The starting design is a 69-residue helical minibinder that sits against a RidA family protein, laying its third and fourth helices across a target helix and the loops beside it. All structures and binding outcomes described here are computed, not measured.

Target sequence: MRRLIGSGAPWEAQVGYSRAVRVGNVVQVAGTTATVNGAVVGVNDAYEQTRVALEIIRAALEDAGARLEDVVRTRMFVTDIARWEEVGRAHGEVFGDIRPAATMVQVAGLIDPAHLVEIEAEAIVS

Starting design: QTLEERIAAMTDEERVELAKELIELYRQGGFAPELAEALAYAHDASSGKARDEVRKLVMELYNIYRRAR

The two are predicted to dock like this:
Amino acid sequence: MRRLIGSGAPWEAQVGYSRAVRVGNVVQVAGTTATVNGAVVGVNDAYEQTRVALEIIRAALEDAGARLEDVVRTRMFVTDIARWEEVGRAHGEVFGDIRPAATMVQVAGLIDPAHLVEIEAEAIVS
Amino acid sequence: QTLEERIAAMTDEERVELAKELIELYRQGGFAPELAEALAYAHDASSGKARDEVRKLVMELYNIYRRAR
């Protein structure tokens, strides 16, 4: 069974992507920024952008019938790797007991110049 | 004075109350990009417990938008 989880964002239909996709017990959550209804939350604050992005990921997991505890992989794409401690602190507050396999790398840019971090996640529902 | 500057000039308590009013306005079908922007400004200008409270309201806005799709 392949389920597409949408968020209602217009970009999903235009670009052809889903907020998350579930196949069997595996959930893939699309790259997520701290963007709420078109507004960036936590401008110039990598910790807050990470916290908000992770809450959006939580919502997508719930829509797919999963939980944060099911997350096995995160990838964090940042615009300034020197700020890794801010991002890592927020990630650790959410995943400290869950401890997914994680990657953090610097990228040349994200869609909005105010985006400091984008996060994707994979969950396996047991 | 910009919207951001006006919100930054408020107290933390005023920003929390503004955020609650913005959510209620949105629930009444009053979607506009300015509402999300104002809520983000209220969040970013707040500190401590007020920032945590506004973050909860930011996520409430996200959930309303998500469910309305």

On the binder's third helix, Ala40, His43 and Asp44 meet the target loop from Val41 to Val43. The fourth helix follows the target helix, with salt bridges to target Glu48 and Asp63 and nonpolar contacts between them. Binder Phe31, Ala36, Leu61 and Tyr65 surround target Asn37. Each candidate is compared with the parent sequence, meaning the best design up to that point, and an edit is carried forward only if it ranks better.

The V58Y candidate ranks worse than the starting design. Binder Val58, on the fourth helix, rests against target Val36, and with tyrosine there the complex cannot be modelled reliably. The ring may be too large for a spot that suits a compact nonpolar group.

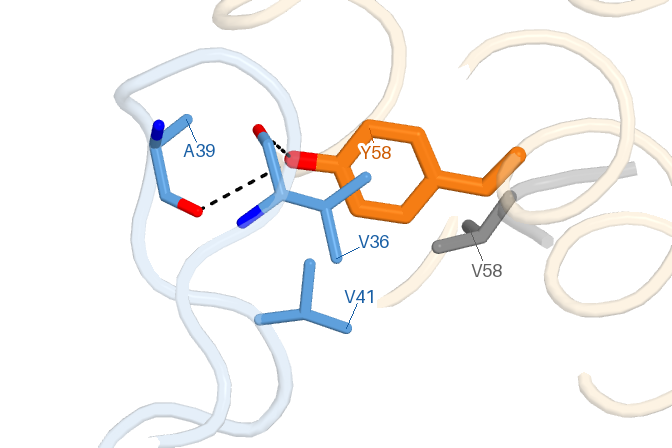
V58Y is shown with the old side chain in gray, the new one in orange, and target Val36, Ala39 and Val41 in blue. Throughout, dashed lines are the polar contacts of just the one model drawn; the text follows the consensus of the predictions, so the two can differ.

R69S is predicted to weaken binding. The binder's last residue, Arg69, lies along target Gly6, Ser7 and Gly8 and hydrogen bonds to the Gly6 backbone. The serine candidate has no dependable placement, perhaps because a short side chain cannot reach that loop.

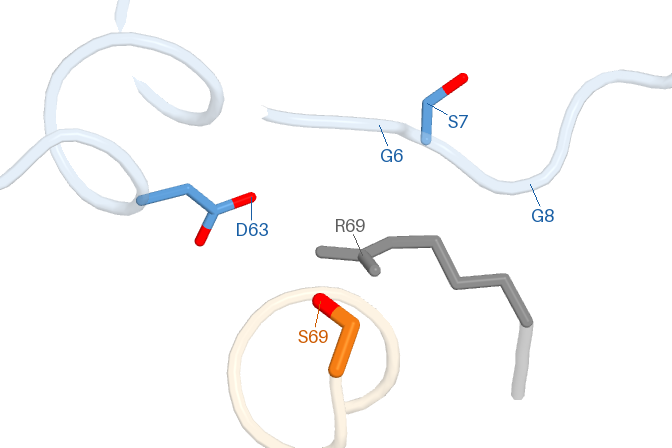
R69S is overlaid on the parent pose near target Gly6, Ser7, Gly8 and Asp63.

For A40G, the predicted effect is strongly negative. Binder Ala40 touches target Val41, and no clear binding mode emerges without its methyl group. Glycine probably costs both that contact and some stability in the third helix.

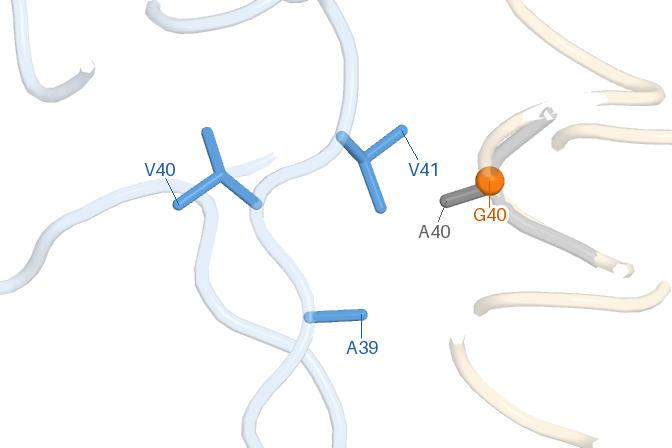
A40G is overlaid on the parent pose beside target Ala39, Val40 and Val41.

L61K ranks far worse. Binder Leu61 leans from the fourth helix onto target Asn37, whereas the lysine candidate's position is uncertain. A long, positively charged side chain may be hard to accommodate against this uncharged stretch of loop.

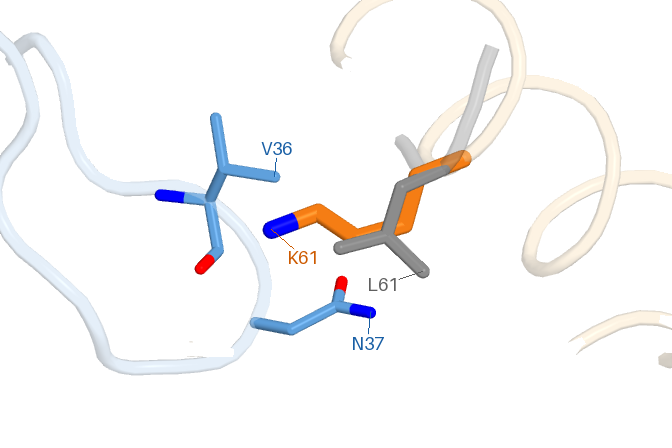
L61K appears on the parent pose with target Val36 and Asn37.

With R51K, predicted binding is improved, and this candidate becomes the parent sequence. Binder Arg51, early in the fourth helix, forms salt bridges with target Asp45 and Glu48. Lysine stays against Glu48 but forms neither bridge, and binder Arg69 also loses its hold on target Gly6. These losses do not explain the improvement.

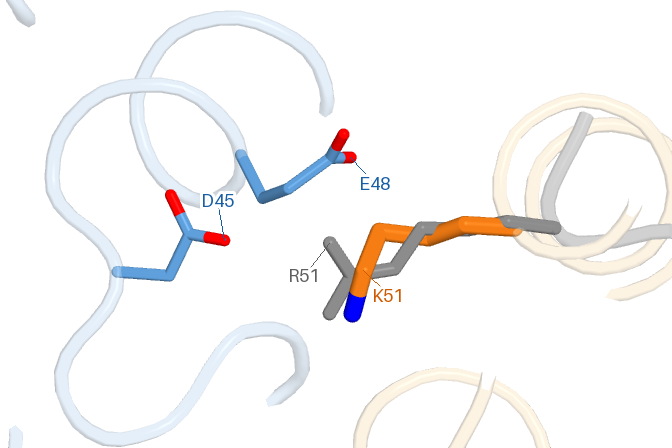
R51K is shown with target Asp45 and Glu48.

H43K is predicted to weaken binding greatly. Binder His43 fits against target Val41 and Glu48 and hydrogen bonds to the latter. Although lysine could in principle pair with glutamate, the candidate yields no trustworthy complex, suggesting that a flexible charge cannot replace the compact polar ring.

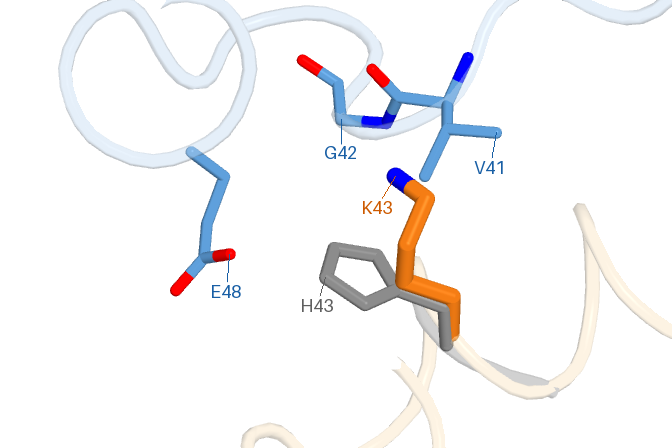
H43K is set on the parent pose beside target Val41, Gly42 and Glu48.

G30D ranks far better and joins R51K in the parent sequence. Binder position 30 lies in the loop between the second and third helices, where neither glycine nor aspartate keeps steady contact with the target. Elsewhere, binder Tyr26 gains a hydrogen bond to target Asn37. Aspartate may act indirectly, restricting a flexible loop so that the second helix is better placed.

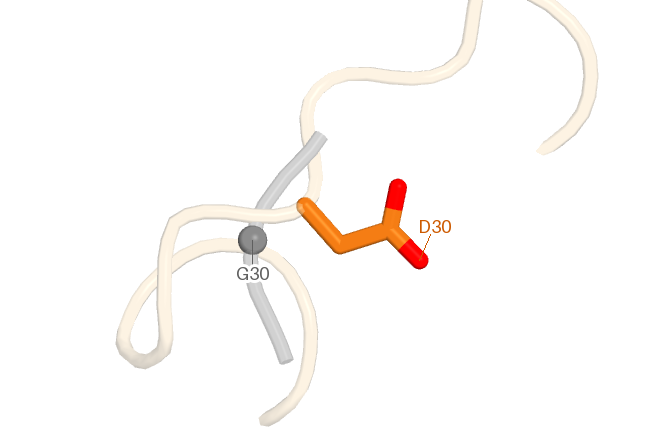
G30D is shown with no target residue close enough to draw.

Predicted binding is sharply reduced by D44V. Binder Asp44 contacts target Gly42 and hydrogen bonds to the backbone of Gly42 and Val43, a natural role for a carboxylate facing a loop. Valine's side chain cannot make such bonds, which may be why this candidate finds no settled position.

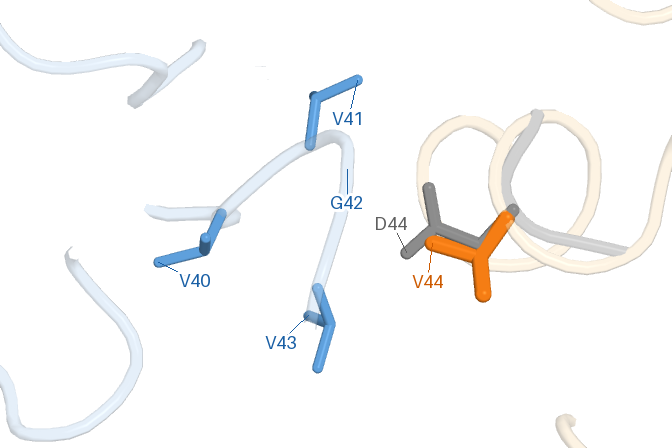
D44V is overlaid on the parent pose along target Val40 to Val43.

The A40Y candidate ranks far worse. Where alanine meets only target Val41, tyrosine also reaches Val36 and Ala39 and hydrogen bonds to the Val36 backbone, while binder Arg69 gains a bond to the target Ser7 backbone. However, binder Tyr26 loses its bond to target Asn37, and binder Asp44 comes away from target Gly42. The large ring seems to make its contacts at the expense of more valuable ones.

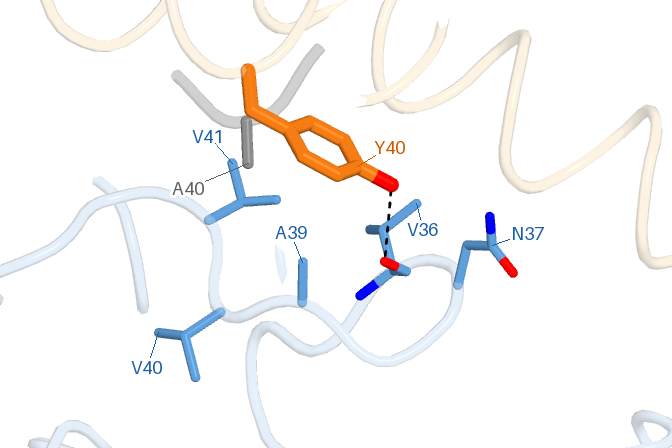
A40Y is shown among target Val36, Asn37, Ala39, Val40 and Val41.

R66L has a strongly negative predicted effect. Near the end of the fourth helix, binder Arg66 lies against target Ala59 in the parent sequence and forms a salt bridge with target Asp63. The leucine candidate cannot be placed with confidence, and the missing charge pair is a likely cause.

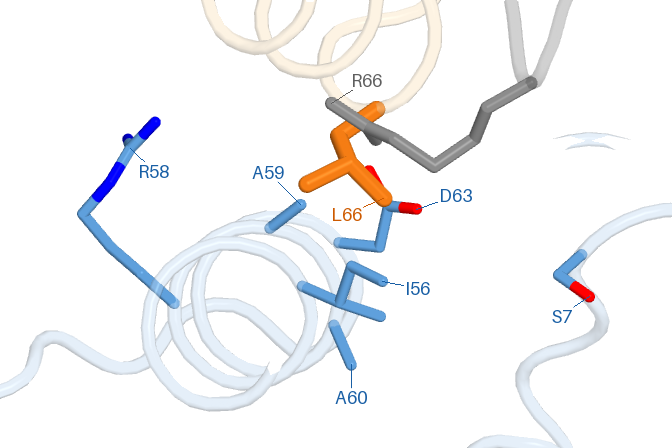
R66L appears on the parent pose near target Ile56, Ala59 and Asp63.

With L61R, predicted binding is greatly reduced. In the current parent sequence, binder Leu61 only grazes target Val36. Arginine contacts and hydrogen bonds to target Asn37, and binder Tyr65 gains contact with target Gly8, but the bond from binder Tyr26 to Asn37 disappears. As with lysine, a long cationic side chain seems to suit this site poorly, here possibly by displacing another partner of Asn37.

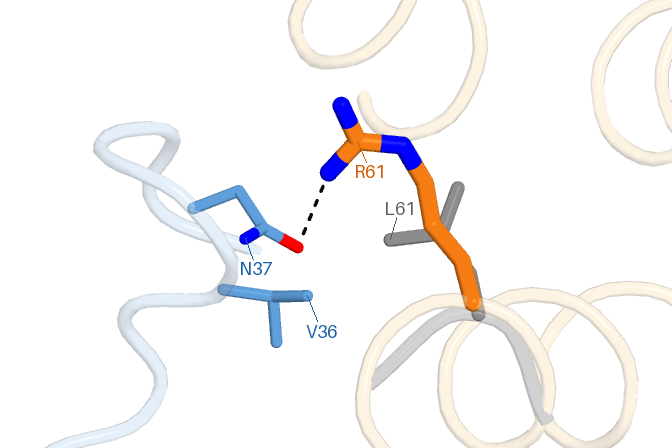
L61R is shown beside target Val36 and Asn37.

R69M ranks far worse. Binder Arg69 now touches only target Gly8, yet methionine leaves the binding mode unresolved. Since both a short polar residue and a long nonpolar one fall behind here, arginine's charge may matter, although its modest contact does not account for so large an effect.

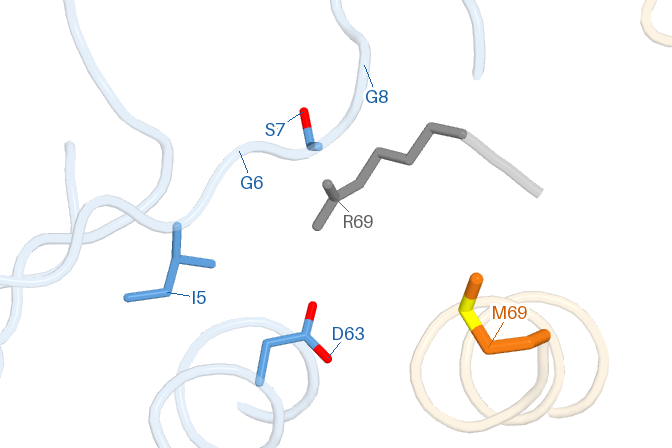
R69M is set on the parent pose near target Gly6, Ser7, Gly8 and Asp63.

L61S is predicted to strengthen binding greatly and is carried forward with R51K and G30D. In place of leucine's glancing contact with target Val36, binder Ser61 hydrogen bonds to target Asn37 through both its side chain and its backbone. Binder Tyr26 keeps its own bond, as it does not with arginine. A small hydroxyl residue appears to satisfy the Asn37 amide without crowding its other partners.

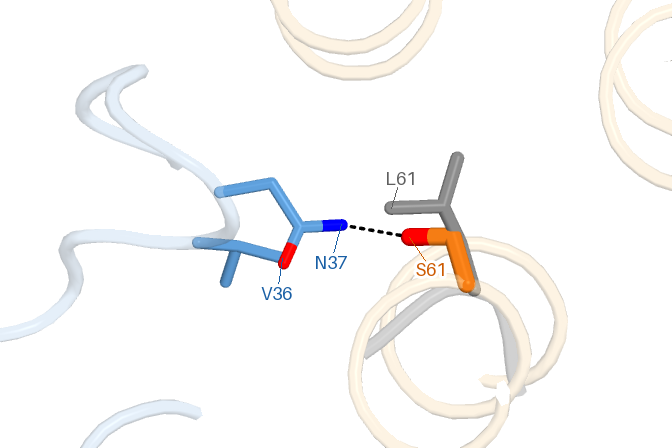
L61S is shown with target Val36 and Asn37.

M59I leaves predicted binding essentially unchanged, so the parent sequence keeps methionine. Midway along the fourth helix, binder Met59 covers target Glu55 and Ile56. Isoleucine shifts to target Val52 and Glu55, and binder Tyr62 loses contact with target Val36. The two nonpolar arrangements seem about equally acceptable.

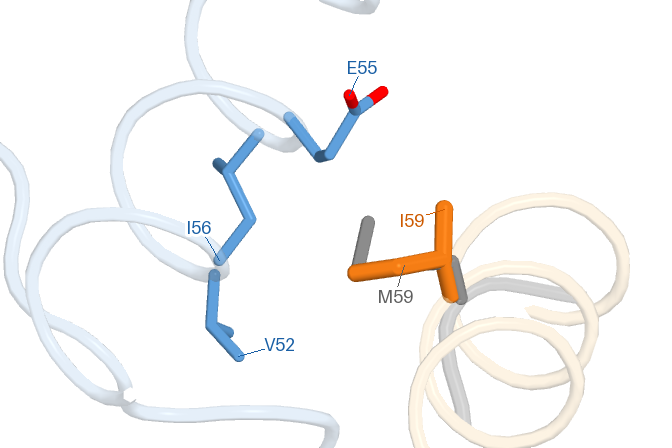
M59I is shown against target Val52, Glu55 and Ile56.

The predicted effect of H43L is negative. Leucine preserves histidine's contacts with target Val41 and Glu48 but lacks the hydrogen bond. Binder Arg55 and Val58 also lose touch with target Val52 and Val41 respectively, and relief of a close like-charge approach between binder Asp52 and target Glu48 does not make up the difference. Together with H43K, this suggests that both histidine's shape and its hydrogen bond matter.

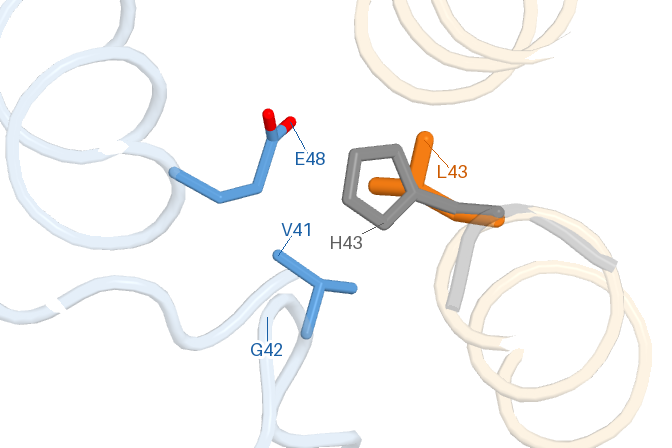
H43L is shown with target Val41, Gly42 and Glu48.

D44I ranks worse. Isoleucine rests on target Val43 but gives up aspartate's hydrogen bonds to the Gly42 and Val43 backbone. As with valine, the likely problem is a nonpolar side chain facing backbone groups that need a polar partner.

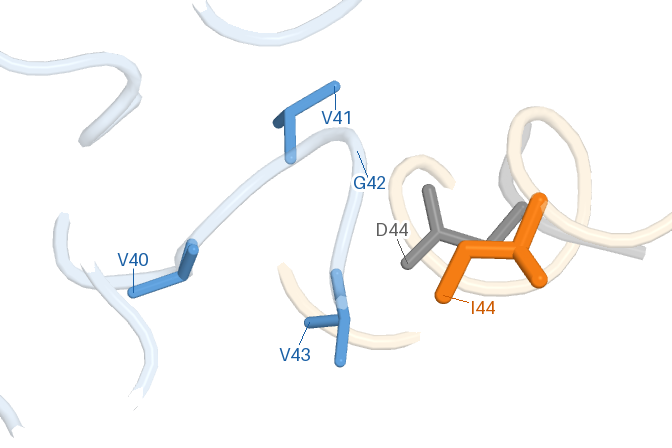
D44I is shown along target Val40 to Val43.

Y65N ranks about level with the parent sequence and is not kept. Binder Tyr65, on the fourth helix, lies against target Asn37, and asparagine holds that contact while adding a hydrogen bond. The new bond may simply offset the loss of the broad aromatic surface.

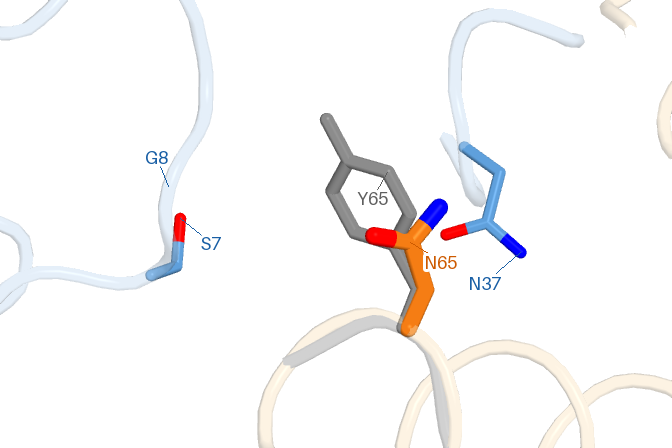
Y65N is shown with target Ser7, Gly8 and Asn37.

A40M is predicted to weaken binding markedly. Methionine retains alanine's contact with target Val41 and adds target Ala39, so the contacts alone do not explain the drop. With glycine and tyrosine also far behind, the simplest reading is that the third helix sits best with just a methyl group here.

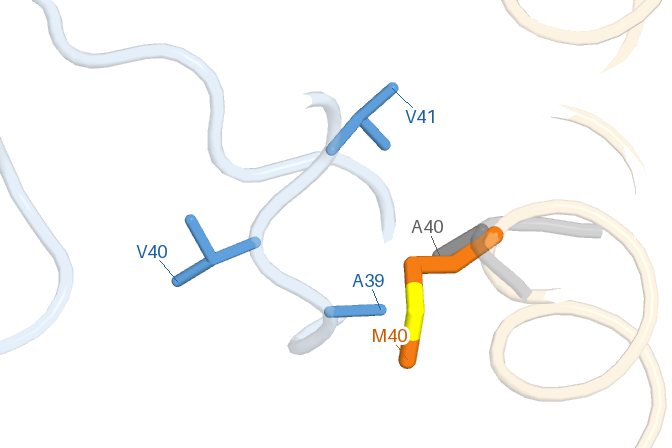
A40M is shown beside target Ala39, Val40 and Val41.

Predicted binding is reduced with Y26Q. Binder Tyr26 reaches from the second helix to hydrogen bond with target Asn37, while glutamine makes no lasting target contact. It probably lacks the reach and rigidity that put tyrosine's hydroxyl in place.

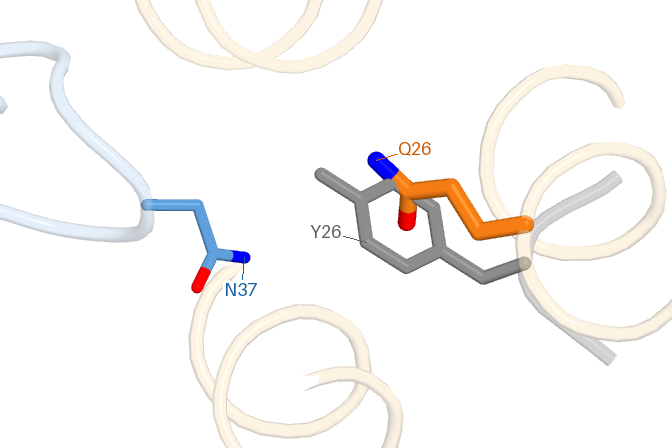
Y26Q is shown with target Asn37.

The best design overall carries G30D, R51K and L61S. It ranks far better than the starting design, and its interface is predicted with confidence.

Final design: QTLEERIAAMTDEERVELAKELIELYRQGDFAPELAEALAYAHDASSGKAKDEVRKLVMESYNIYRRAR

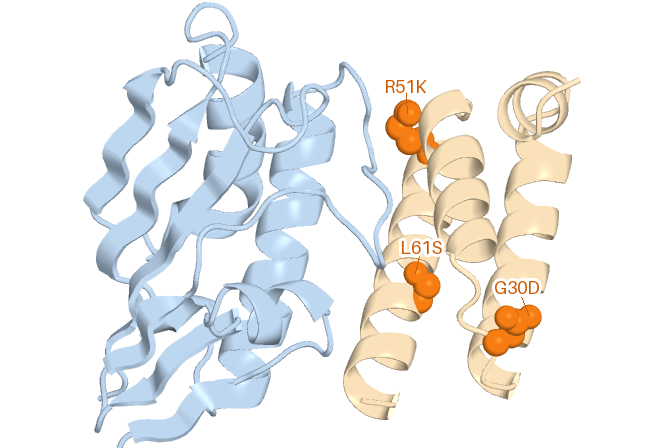
The final complex is shown with the target in pale blue, the binder in pale orange, and the side chains that differ from the start as orange spheres.

Against this target, the predictions favor a binder that gives target Asn37 well-placed, neutral hydrogen-bond partners: tyrosine at binder position 26 and a small serine at 61. Aspartate is preferred to glycine at binder position 30, apparently as indirect support. Along the target loop from Val41 to Val43, they favor alanine at binder position 40, aspartate at 44 to bond with the backbone, and histidine at 43 to span target Val41 and Glu48. On the binder's fourth helix and tail, they favor lysine over arginine at 51, a compact valine at 58, arginine at 66 opposite target Asp63, and arginine at 69 beside target Gly8. Binder positions 59 and 65 have some freedom, accepting isoleucine and asparagine respectively with little predicted change.

In the binder, the predictions argue against glycine or bulky residues at 40, a large ring at 58, long positive side chains at 61, and nonpolar replacements at 43, 44, 66 or 69. They also disfavor edits that add contacts while costing the hydrogen bonds from binder Tyr26 and Asp44 to the target loop.